How side chains on a nanobody shape its modelled fit to a DUF309 protein

Target, a DUF309 domain-containing protein from Pyrobaculum (possibly one domain of it): MRYLLIVENPGYTPAHREELIKKVRALLPVISVRVAGPHVEVDVKTEDLERAKEAVERIVGGRVVDVVDITFEKVGGGVRRYVDLFNAERFWEAHNALEDLWRESRNPTLQGLILLAASFVKLQEGSPEKFERLMKEALALMQEDIDCVKIREVKEKAEKALVEKKPFKITCL
Starting binder, a 114-residue nanobody and the first baseline: DVQLQESGGGLVQAGGSLRLSCAASGSISDMIYIGWWRQAPGKEREFVARIFDGTDTKLADSVKGRFTISIDSAENTLALQMNRLKPEDTAVYYCFAYEGGDYWGQGTQVTVSS

A model of the two together, with the target as the first chain:
């Protein structure tokens, strides 16, 4: 079984990611740790969810506030779900929410939104070089409005984020 | 430009296994998106499996539990391990990559006999 454990962040930044991942991997088969502003995301394989939650809470120093089973289910829900996840800094889930739509349509702007979210995943994983590479590709792909998303506004905010290395909110009108 | 070359296709009995490989001219572990699609006779090309940004794997529902996708960094190849093969897995299997554009291999035939 594979889960995302969303844990309250007591004050970590992506600079702490290497320390955190070493501590949790001493106890659990952890795939990744992603450090957001409001939460720490632990991507883990386990057959004992309650023990995994207890171990992660102790090491991170916060409560598990959400558990997502990602063993077999993909994160669906389209553009509006993407926006909700993106604005919650749940970027790994956000980039998955659009993949099926993109595969069906091959729309470059959907690919760009996927890479935009994926770039922030790399920032949360402490890889600013991969963040920059993915963000530049995302900016090149985003061309047109999609559903409630005004792409020009997203690109302006993303251009600032490329420099500042800070997340932003997407307005869904 | 990315060049992709598939190998490992062939004829196998139902319940058997095959391992497909895809060699690439660029570093596979650095590619944004690399994976496998397949096309059965008279059908549309369909998704099989992919690796996003070197580590994020996804498989189609029809192959979960039977197929495994992986990167061999030392050989710079993408692999598809196919176990418990069924006649409905019969298709041409294409390696696909996205890296500033779409790149397709020529395909390798997999035939599963009953």
């Amino acid at each position: 079984m594979r889960y995302l454990l969303i844990v309250e962040n007591p004050g970590y930044t992506p600079a702490h990611r290497e320390e955190l991942i070493k501590k949790v991997r001493a106890l659990l088969p952890v795939i990744s740790v992603r450090v957001a502003g409001p939460h720490v995301e632990v991507d883990v394989k386990t057959e004992d969810l309650e023990r995994a939650k207890e171990a992660v809470e102790r090491i991170v120093g916060g409560r598990v506030v959400d558990v997502v089973d990602i063993t077999f289910e993909k994160v669906g829900g389209g553009v509006r779900r993407y926006v909700d996840l993106f604005n919650a800094e749940r970027f790994w889930e956000a980039h998955n929410a659009l993949e099926d739509l993109w595969r069906e349509s091959r729309n470059p702007t959907l690919q760009g939104l996927i890479l935009l979210a994926a770039s922030f995943v790399k920032l949360q994983e402490g890889s600013p070089e991969k963040f920059e590479r993915l963000m530049k590709e995302a900016l090149a792909l985003m061309q047109e409005d999609i559903d409630c998303v005004k792409i020009r506004e997203v690109k302006e905010k993303a251009e600032k984020a490329l420099v500042e290395k800070k997340p932003f909110k997407i307005t869904c009108l | 430009d990315v060049q992709l070359q598939e190998s490992g296709g062939g004829l196998v009995q139902a319940g058997g296994s095959l391992r497909l490989s895809c060699a690439a001219s660029g570093s596979i572990s650095d590619m944004i998106y690399i994976g496998w699609w397949r096309q059965a006779p008279g059908k549309e090309r369909e998704f099989v499996a992919r690796i996003f940004d070197g580590t994020d794997t996804k498989l189609a529902d029809s192959v979960k539990g039977r197929f495994t996708i992986s990167i061999d960094s030392a050989e710079n190849t993408l692999a598809l391990q196919m176990n418990r093969l069924k006649p409905e897995d019969t298709a041409v299997y294409y390696c696909f990559a996205y890296e500033g554009g779409d790149y397709w291999g020529q395909g390798t035939q997999v035939t599963v006999s009953s």

Residues are numbered sequentially along each chain, so the nanobody's numbers do not follow an antibody scheme. The site on the target is mostly helical, with strand and loop residues at its edges. It mixes acidic residues (Glu99, Asp100, Glu125, Glu137), basic ones (Arg103, Lys122, Lys130, Arg133) and greasy or aromatic ones (Trp92, Leu115, Ala118, Leu134). In the starting model, the nanobody's CDR1 and CDR3 lie near the target's Arg133, its CDR2 runs along the helices, and its framework residues Trp37 and Phe47 pack against the target's Arg103.

Both the structures and the outcomes below are computed, not measured in a laboratory. Each mutant is compared with the baseline, the best design so far. Each paragraph opens with the mutation, a good place to pause and guess.

1. The first mutant carries Y98R, in CDR3. The modelled interface deteriorates sharply, and the baseline stays. In the baseline, Tyr98 packs on the target's Leu115 and Glu137 and hydrogen-bonds to Glu137. The model cannot settle where the arginine goes. A nearby acidic residue might seem to invite a positive charge, but losing the aromatic contact probably costs more.

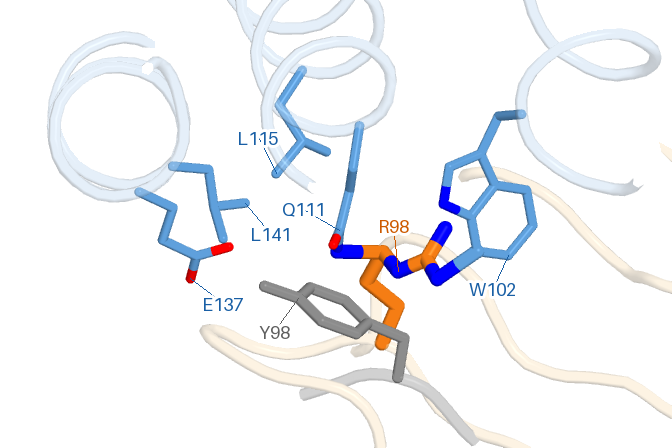
Close-up of Y98R, with the old side chain gray, the new one orange, and target residues Trp102, Gln111, Leu115, Glu137 and Leu141 blue. Dashes in these pictures mark polar contacts in a single prediction; some don't hold up in repeat predictions, and the text doesn't count them.

2. In the next mutant, D30L changes a CDR1 residue. Predicted affinity is lower, so the baseline is kept. Both side chains make only marginal contact with the target's Arg133. Elsewhere, the binder's Lys64 now packs on the target's Phe72, and Tyr98 on Gln111, yet neither gain rescues the design. One possible reason is that leucine removes a negative charge near a basic residue.

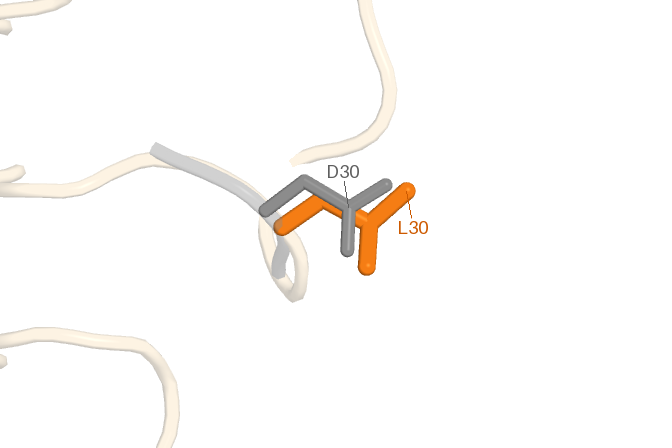
Close-up of D30L, where no target residue is close enough to be drawn.

3. Also in CDR1, I32V trims a greasy side chain slightly. The modelled interface becomes much worse, and the baseline is unchanged. Ile32 packs on the target's Arg133 and Leu134, whereas Val32 has no reliably modelled position. Valine is smaller and may fill the space less well, though so large a drop is more than the contacts explain.

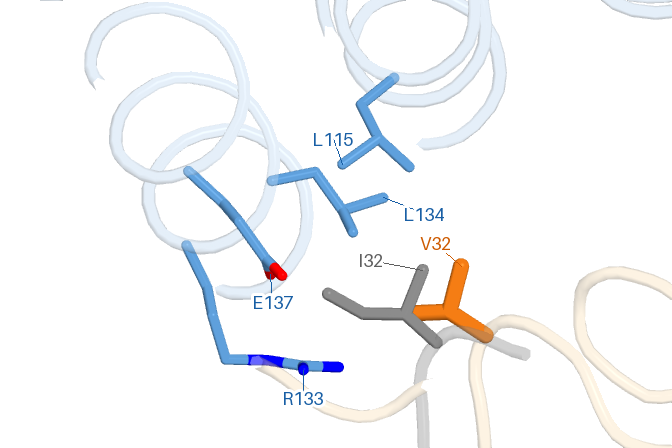
Close-up of I32V, with target residues Leu115, Arg133, Leu134 and Glu137.

4. Mutant four has E99V, in CDR3. Predicted affinity falls, and the mutation is not carried forward. The binder's Glu99 forms a salt bridge with the target's Arg133; Val99 has no lasting contact with the target. The likely reason is simple: valine has no charge to pair with arginine.

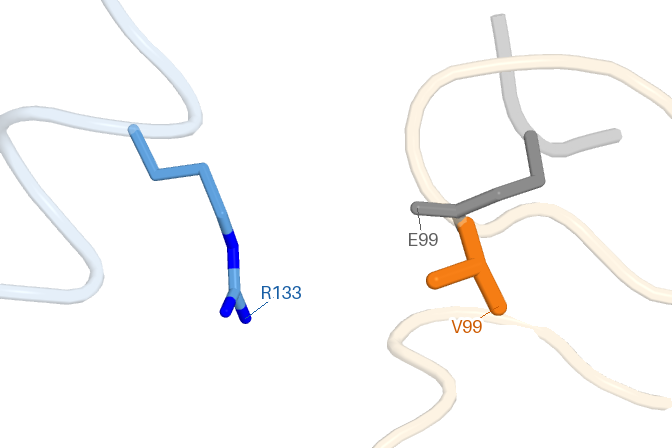
Close-up of E99V, with target residue Arg133.

5. D53Y replaces an acidic CDR2 residue with an aromatic one. The modelled interface is about as good as before, so the baseline stays. Asp53 packs on the target's Lys122 and forms a salt bridge with it. Tyr53 packs on Lys122, Lys130 and Leu134 and hydrogen-bonds to Arg133. Phe52 also gains packing on Lys122, while Tyr98 loses its packing on Glu137. The new contacts may roughly offset the lost salt bridge.

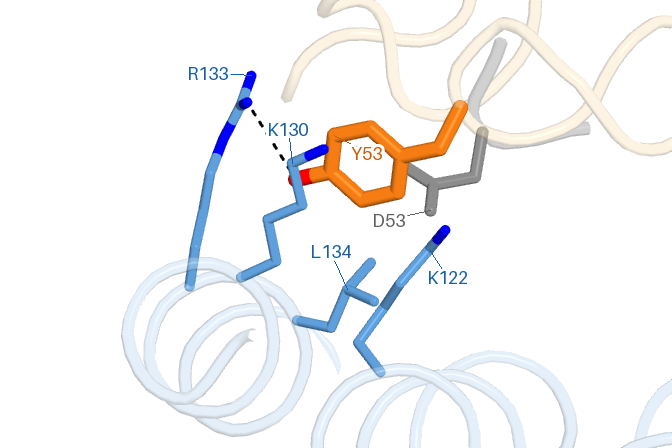
Close-up of D53Y, with target residues Lys122, Lys130, Arg133 and Leu134.

6. One position earlier in CDR2, F52W exchanges one aromatic side chain for a larger one. Predicted affinity is far lower, and the baseline holds. Phe52 packs on the target's His95 and Ala118, but the model gives Trp52 no dependable placement. The extra bulk may not fit where phenylalanine does.

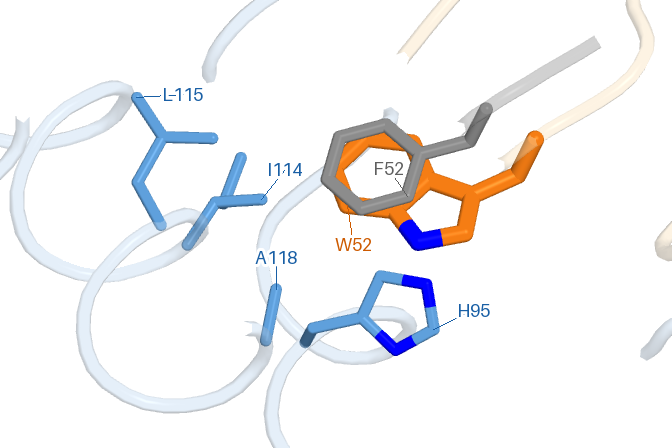
Close-up of F52W, with target residues His95, Ile114, Leu115 and Ala118.

7. The seventh mutant places tryptophan at another CDR2 position through D56W. The modelled interface deteriorates, leaving the baseline in place. Asp56 packs on the target's Trp92 and hydrogen-bonds to it. Trp56 packs on Trp92, His95, Ala118, Val121 and Lys122; in addition, the backbone of Lys58 hydrogen-bonds to the target's Glu73, and Tyr98 packs on Gln111. More contact does not mean a better prediction here, perhaps because the polar link to Trp92 is gone.

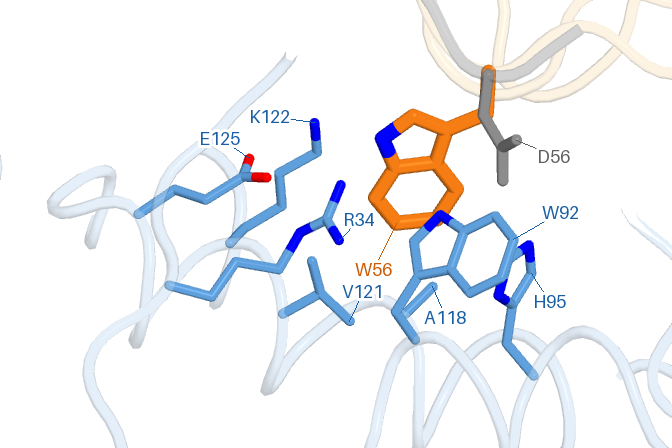
Close-up of D56W, with target residues Arg34, Trp92, His95, Ala118, Val121, Lys122 and Glu125.

8. D102Q, in CDR3, swaps a charged side chain for a neutral polar one. Predicted affinity hardly changes, and the baseline remains. Asp102 forms a salt bridge with the target's Arg106, while Gln102 only grazes the target's Trp102 and Gln111. That salt bridge may therefore contribute little in the model.

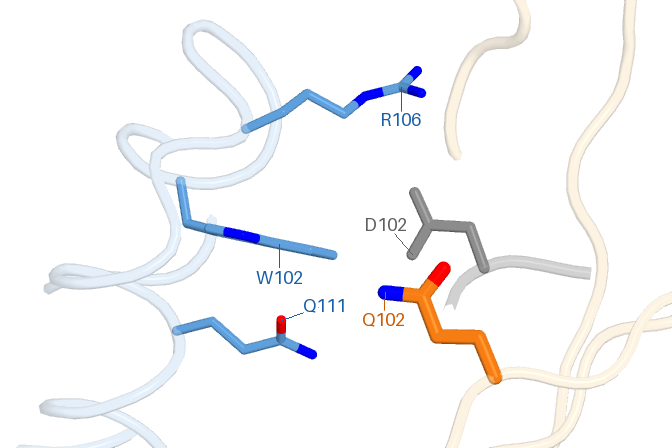
Close-up of D102Q, with target residues Trp102, Arg106 and Gln111.

9. D53G returns to CDR2 and removes the side chain at position 53. The result is a much poorer modelled interface, and the baseline is retained. Asp53's packing and salt bridge with the target's Lys122 disappear; what remains is a hydrogen bond from the glycine's backbone to Lys122. Without a side chain, the position probably cannot make up for the lost charge and contact.

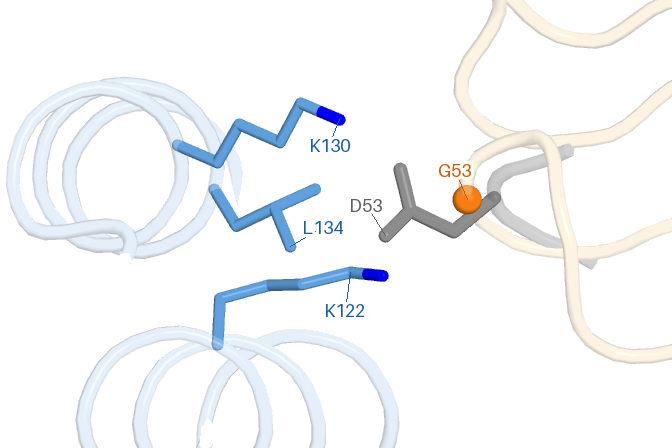
Close-up of D53G, with target residues Lys122, Lys130 and Leu134.

10. Y98E puts an acidic residue at the CDR3 position seen in the first mutant. Predicted affinity is lower, and Tyr98 stays in the baseline. Glu98 still packs on the target's Leu115 and hydrogen-bonds to Gln111, but its negative charge lies close to that of Glu137, a likely source of repulsion. New contacts from Tyr33 to Ile114, from the backbone of Gly100 to Glu137, and from Asp102 to Gln111 do not compensate.

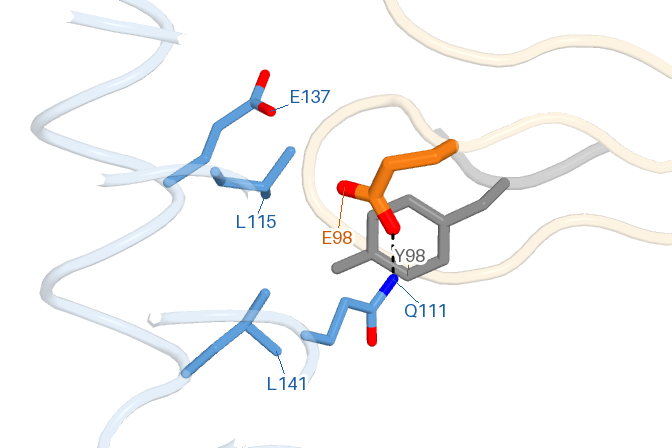
Close-up of Y98E, with target residues Gln111, Leu115, Glu137 and Leu141.

11. T55Y changes a small CDR2 residue to a large aromatic one. The modelled interface improves, and this mutant becomes the new baseline. Thr55 has no stable contact with the target. Tyr55 packs on Ile31, Ser32 and Glu125 and hydrogen-bonds to Arg34 and Glu125. Tyrosine probably suits this mixed surface because it offers both an aromatic ring and a polar group.

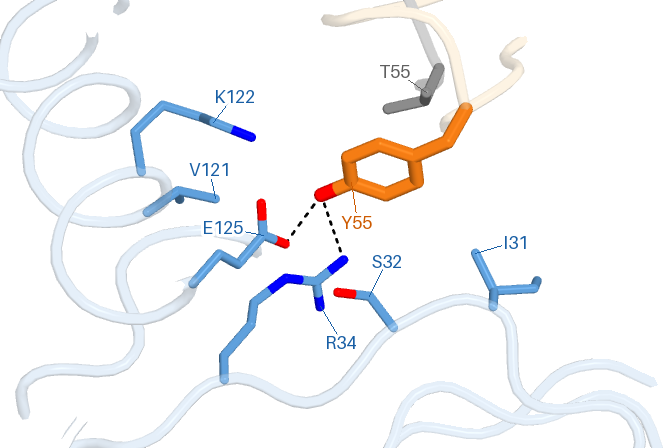
Close-up of T55Y, with target residues Ile31, Ser32, Arg34, Val121, Lys122 and Glu125.

12. With Tyr55 now in the baseline, K58R exchanges one basic CDR2 residue for another. Predicted affinity is about the same, so Lys58 is kept. Both side chains form salt bridges with the target's Glu99 and Asp100, and both lie near the like charge of Arg103. Arg58 adds packing on Glu99 and a hydrogen bond to the backbone of Asn96. Keeping the positive charge probably preserves most of what matters.

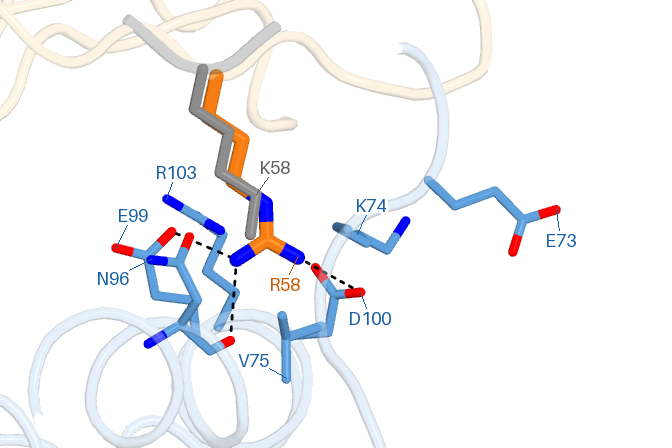
Close-up of K58R, with target residues Glu73, Lys74, Val75, Asn96, Glu99, Asp100 and Arg103.

13. Y55V puts a small greasy side chain at position 55. The modelled interface deteriorates, and the baseline keeps its tyrosine. Tyr55's packing and both of its hydrogen bonds vanish, leaving Val55 with a faint touch on the target's Ile31. Valine is probably too small, and it has no polar group to replace the lost bonds.

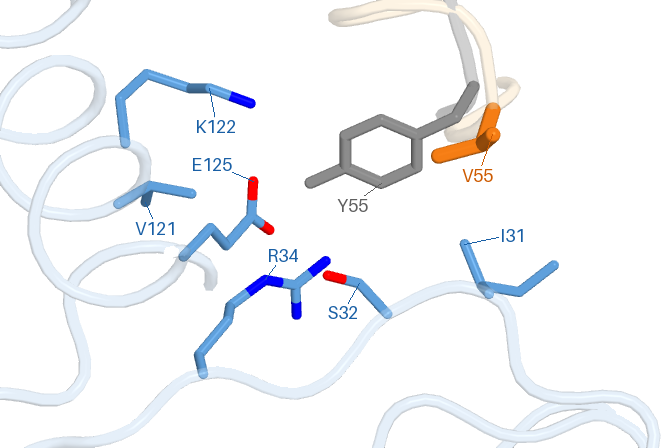
Close-up of Y55V, with target residues Ile31, Ser32, Arg34, Val121, Lys122 and Glu125.

14. Y55I tries a somewhat larger greasy residue at the same place. Predicted affinity drops steeply, and again Tyr55 stays. Ile55 also does little more than brush the target's Ile31, although the backbone of Gly100 gains a hydrogen bond to Glu137. The missing polar group is a likely factor, but the contacts do not show why isoleucine fares worse than valine.

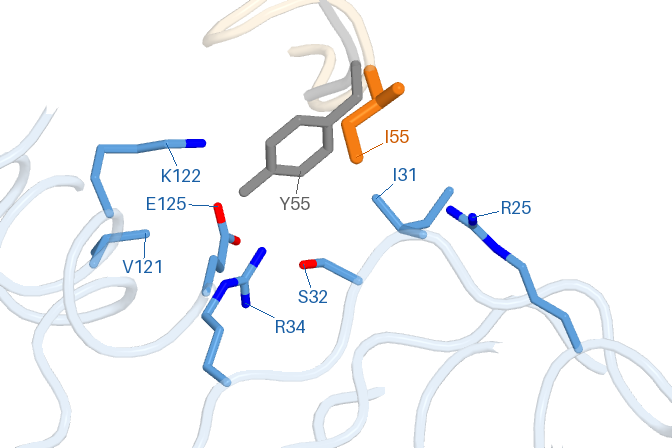
Close-up of Y55I, with target residues Arg25, Ile31, Ser32, Arg34, Val121, Lys122 and Glu125.

15. R50Y replaces a basic CDR2 residue with an aromatic one. This mutant's modelled interface is far worse, and the baseline stands. Arg50 forms a salt bridge with the target's Glu99, despite the nearby like charge of Arg103. Tyr50 keeps only a hydrogen bond to Glu99, and Lys58 loses its salt bridge with Asp100. Losing positive charge beside acidic residues is the probable cost.

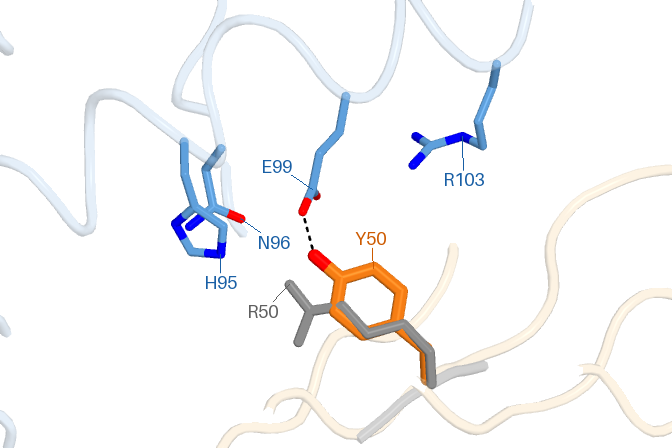
Close-up of R50Y, with target residues His95, Asn96, Glu99 and Arg103.

16. D53W brings tryptophan to position 53. Predicted affinity is much lower, and Asp53 remains in the baseline. There, Asp53 forms salt bridges with the target's Lys122 and Lys130, though it also sits near the like charge of Glu125. Trp53 packs on Lys122, Lys130, Arg133 and Leu134 but makes no polar contact. Tyr55 meanwhile loses its packing on Ser32 and Glu125 and its hydrogen bond to Arg34, which may add to the damage.

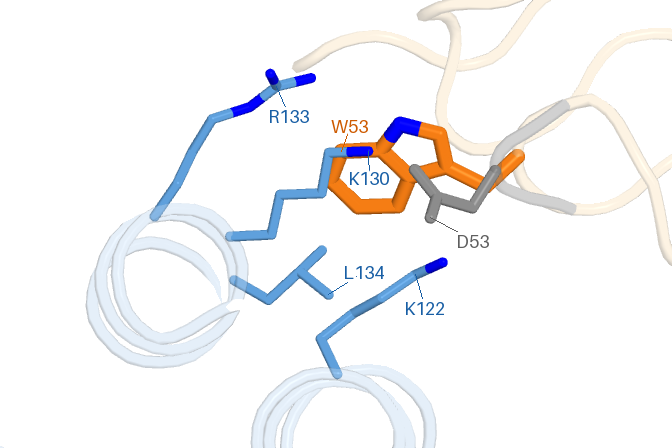
Close-up of D53W, with target residues Lys122, Lys130, Arg133 and Leu134.

17. D102N makes a CDR3 side chain neutral while keeping its size nearly the same. The modelled interface improves, and the mutant replaces the baseline. Asp102, in the Tyr55 background, only skims the target's Gln111; Asn102 hydrogen-bonds to it, and Tyr98 now packs on it too. Asp56 is no longer crowded by the like charge of the target's Asp43, but Lys58 loses its salt bridge with Asp100. A neutral amide probably pairs well with glutamine.

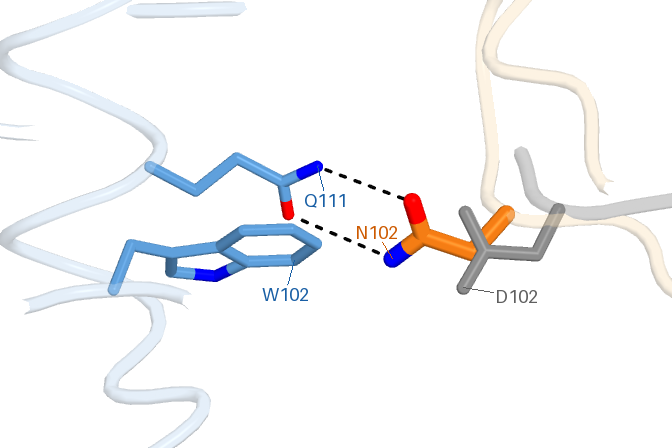
Close-up of D102N, with target residues Trp102 and Gln111.

The best design overall combines T55Y and D102N, and its modelled interface is far better than that of the start.

Final binder: DVQLQESGGGLVQAGGSLRLSCAASGSISDMIYIGWWRQAPGKEREFVARIFDGYDTKLADSVKGRFTISIDSAENTLALQMNRLKPEDTAVYYCFAYEGGNYWGQGTQVTVSS

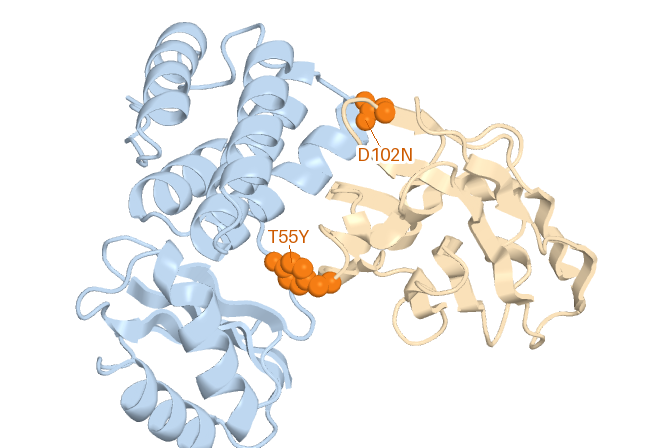
The whole final complex, with the target pale blue, the binder pale orange, and the side chains that differ from the start shown as orange spheres.

What this target wants from a binder, as far as the predictions go, is a set of matched side chains rather than sheer bulk. In CDR2, they favor a positive charge at positions 50 and 58, facing the target's Glu99; arginine serves about as well as lysine at 58. Position 53 favors aspartate beside Lys122 and Lys130. Tyrosine is comparable there in the starting background, while glycine and tryptophan are not. Position 52 favors phenylalanine over tryptophan, and position 56 favors aspartate against Trp92. Position 55 favors tyrosine, which packs and hydrogen-bonds near Ile31, Arg34 and Glu125; threonine, valine and isoleucine all do worse.

In CDR1, the predictions favor isoleucine at 32 and aspartate at 30, though the contacts explain both only weakly. In CDR3, they favor tyrosine at 98 against Leu115 and Glu137, and glutamate at 99 to pair with Arg133. At 102, asparagine is favored beside Gln111 once Tyr55 is present; glutamine, tried only without Tyr55, made little difference.

The changes to avoid are those that leave a charged target residue without its partner, place like charges together, or add an aromatic ring at the cost of a polar contact.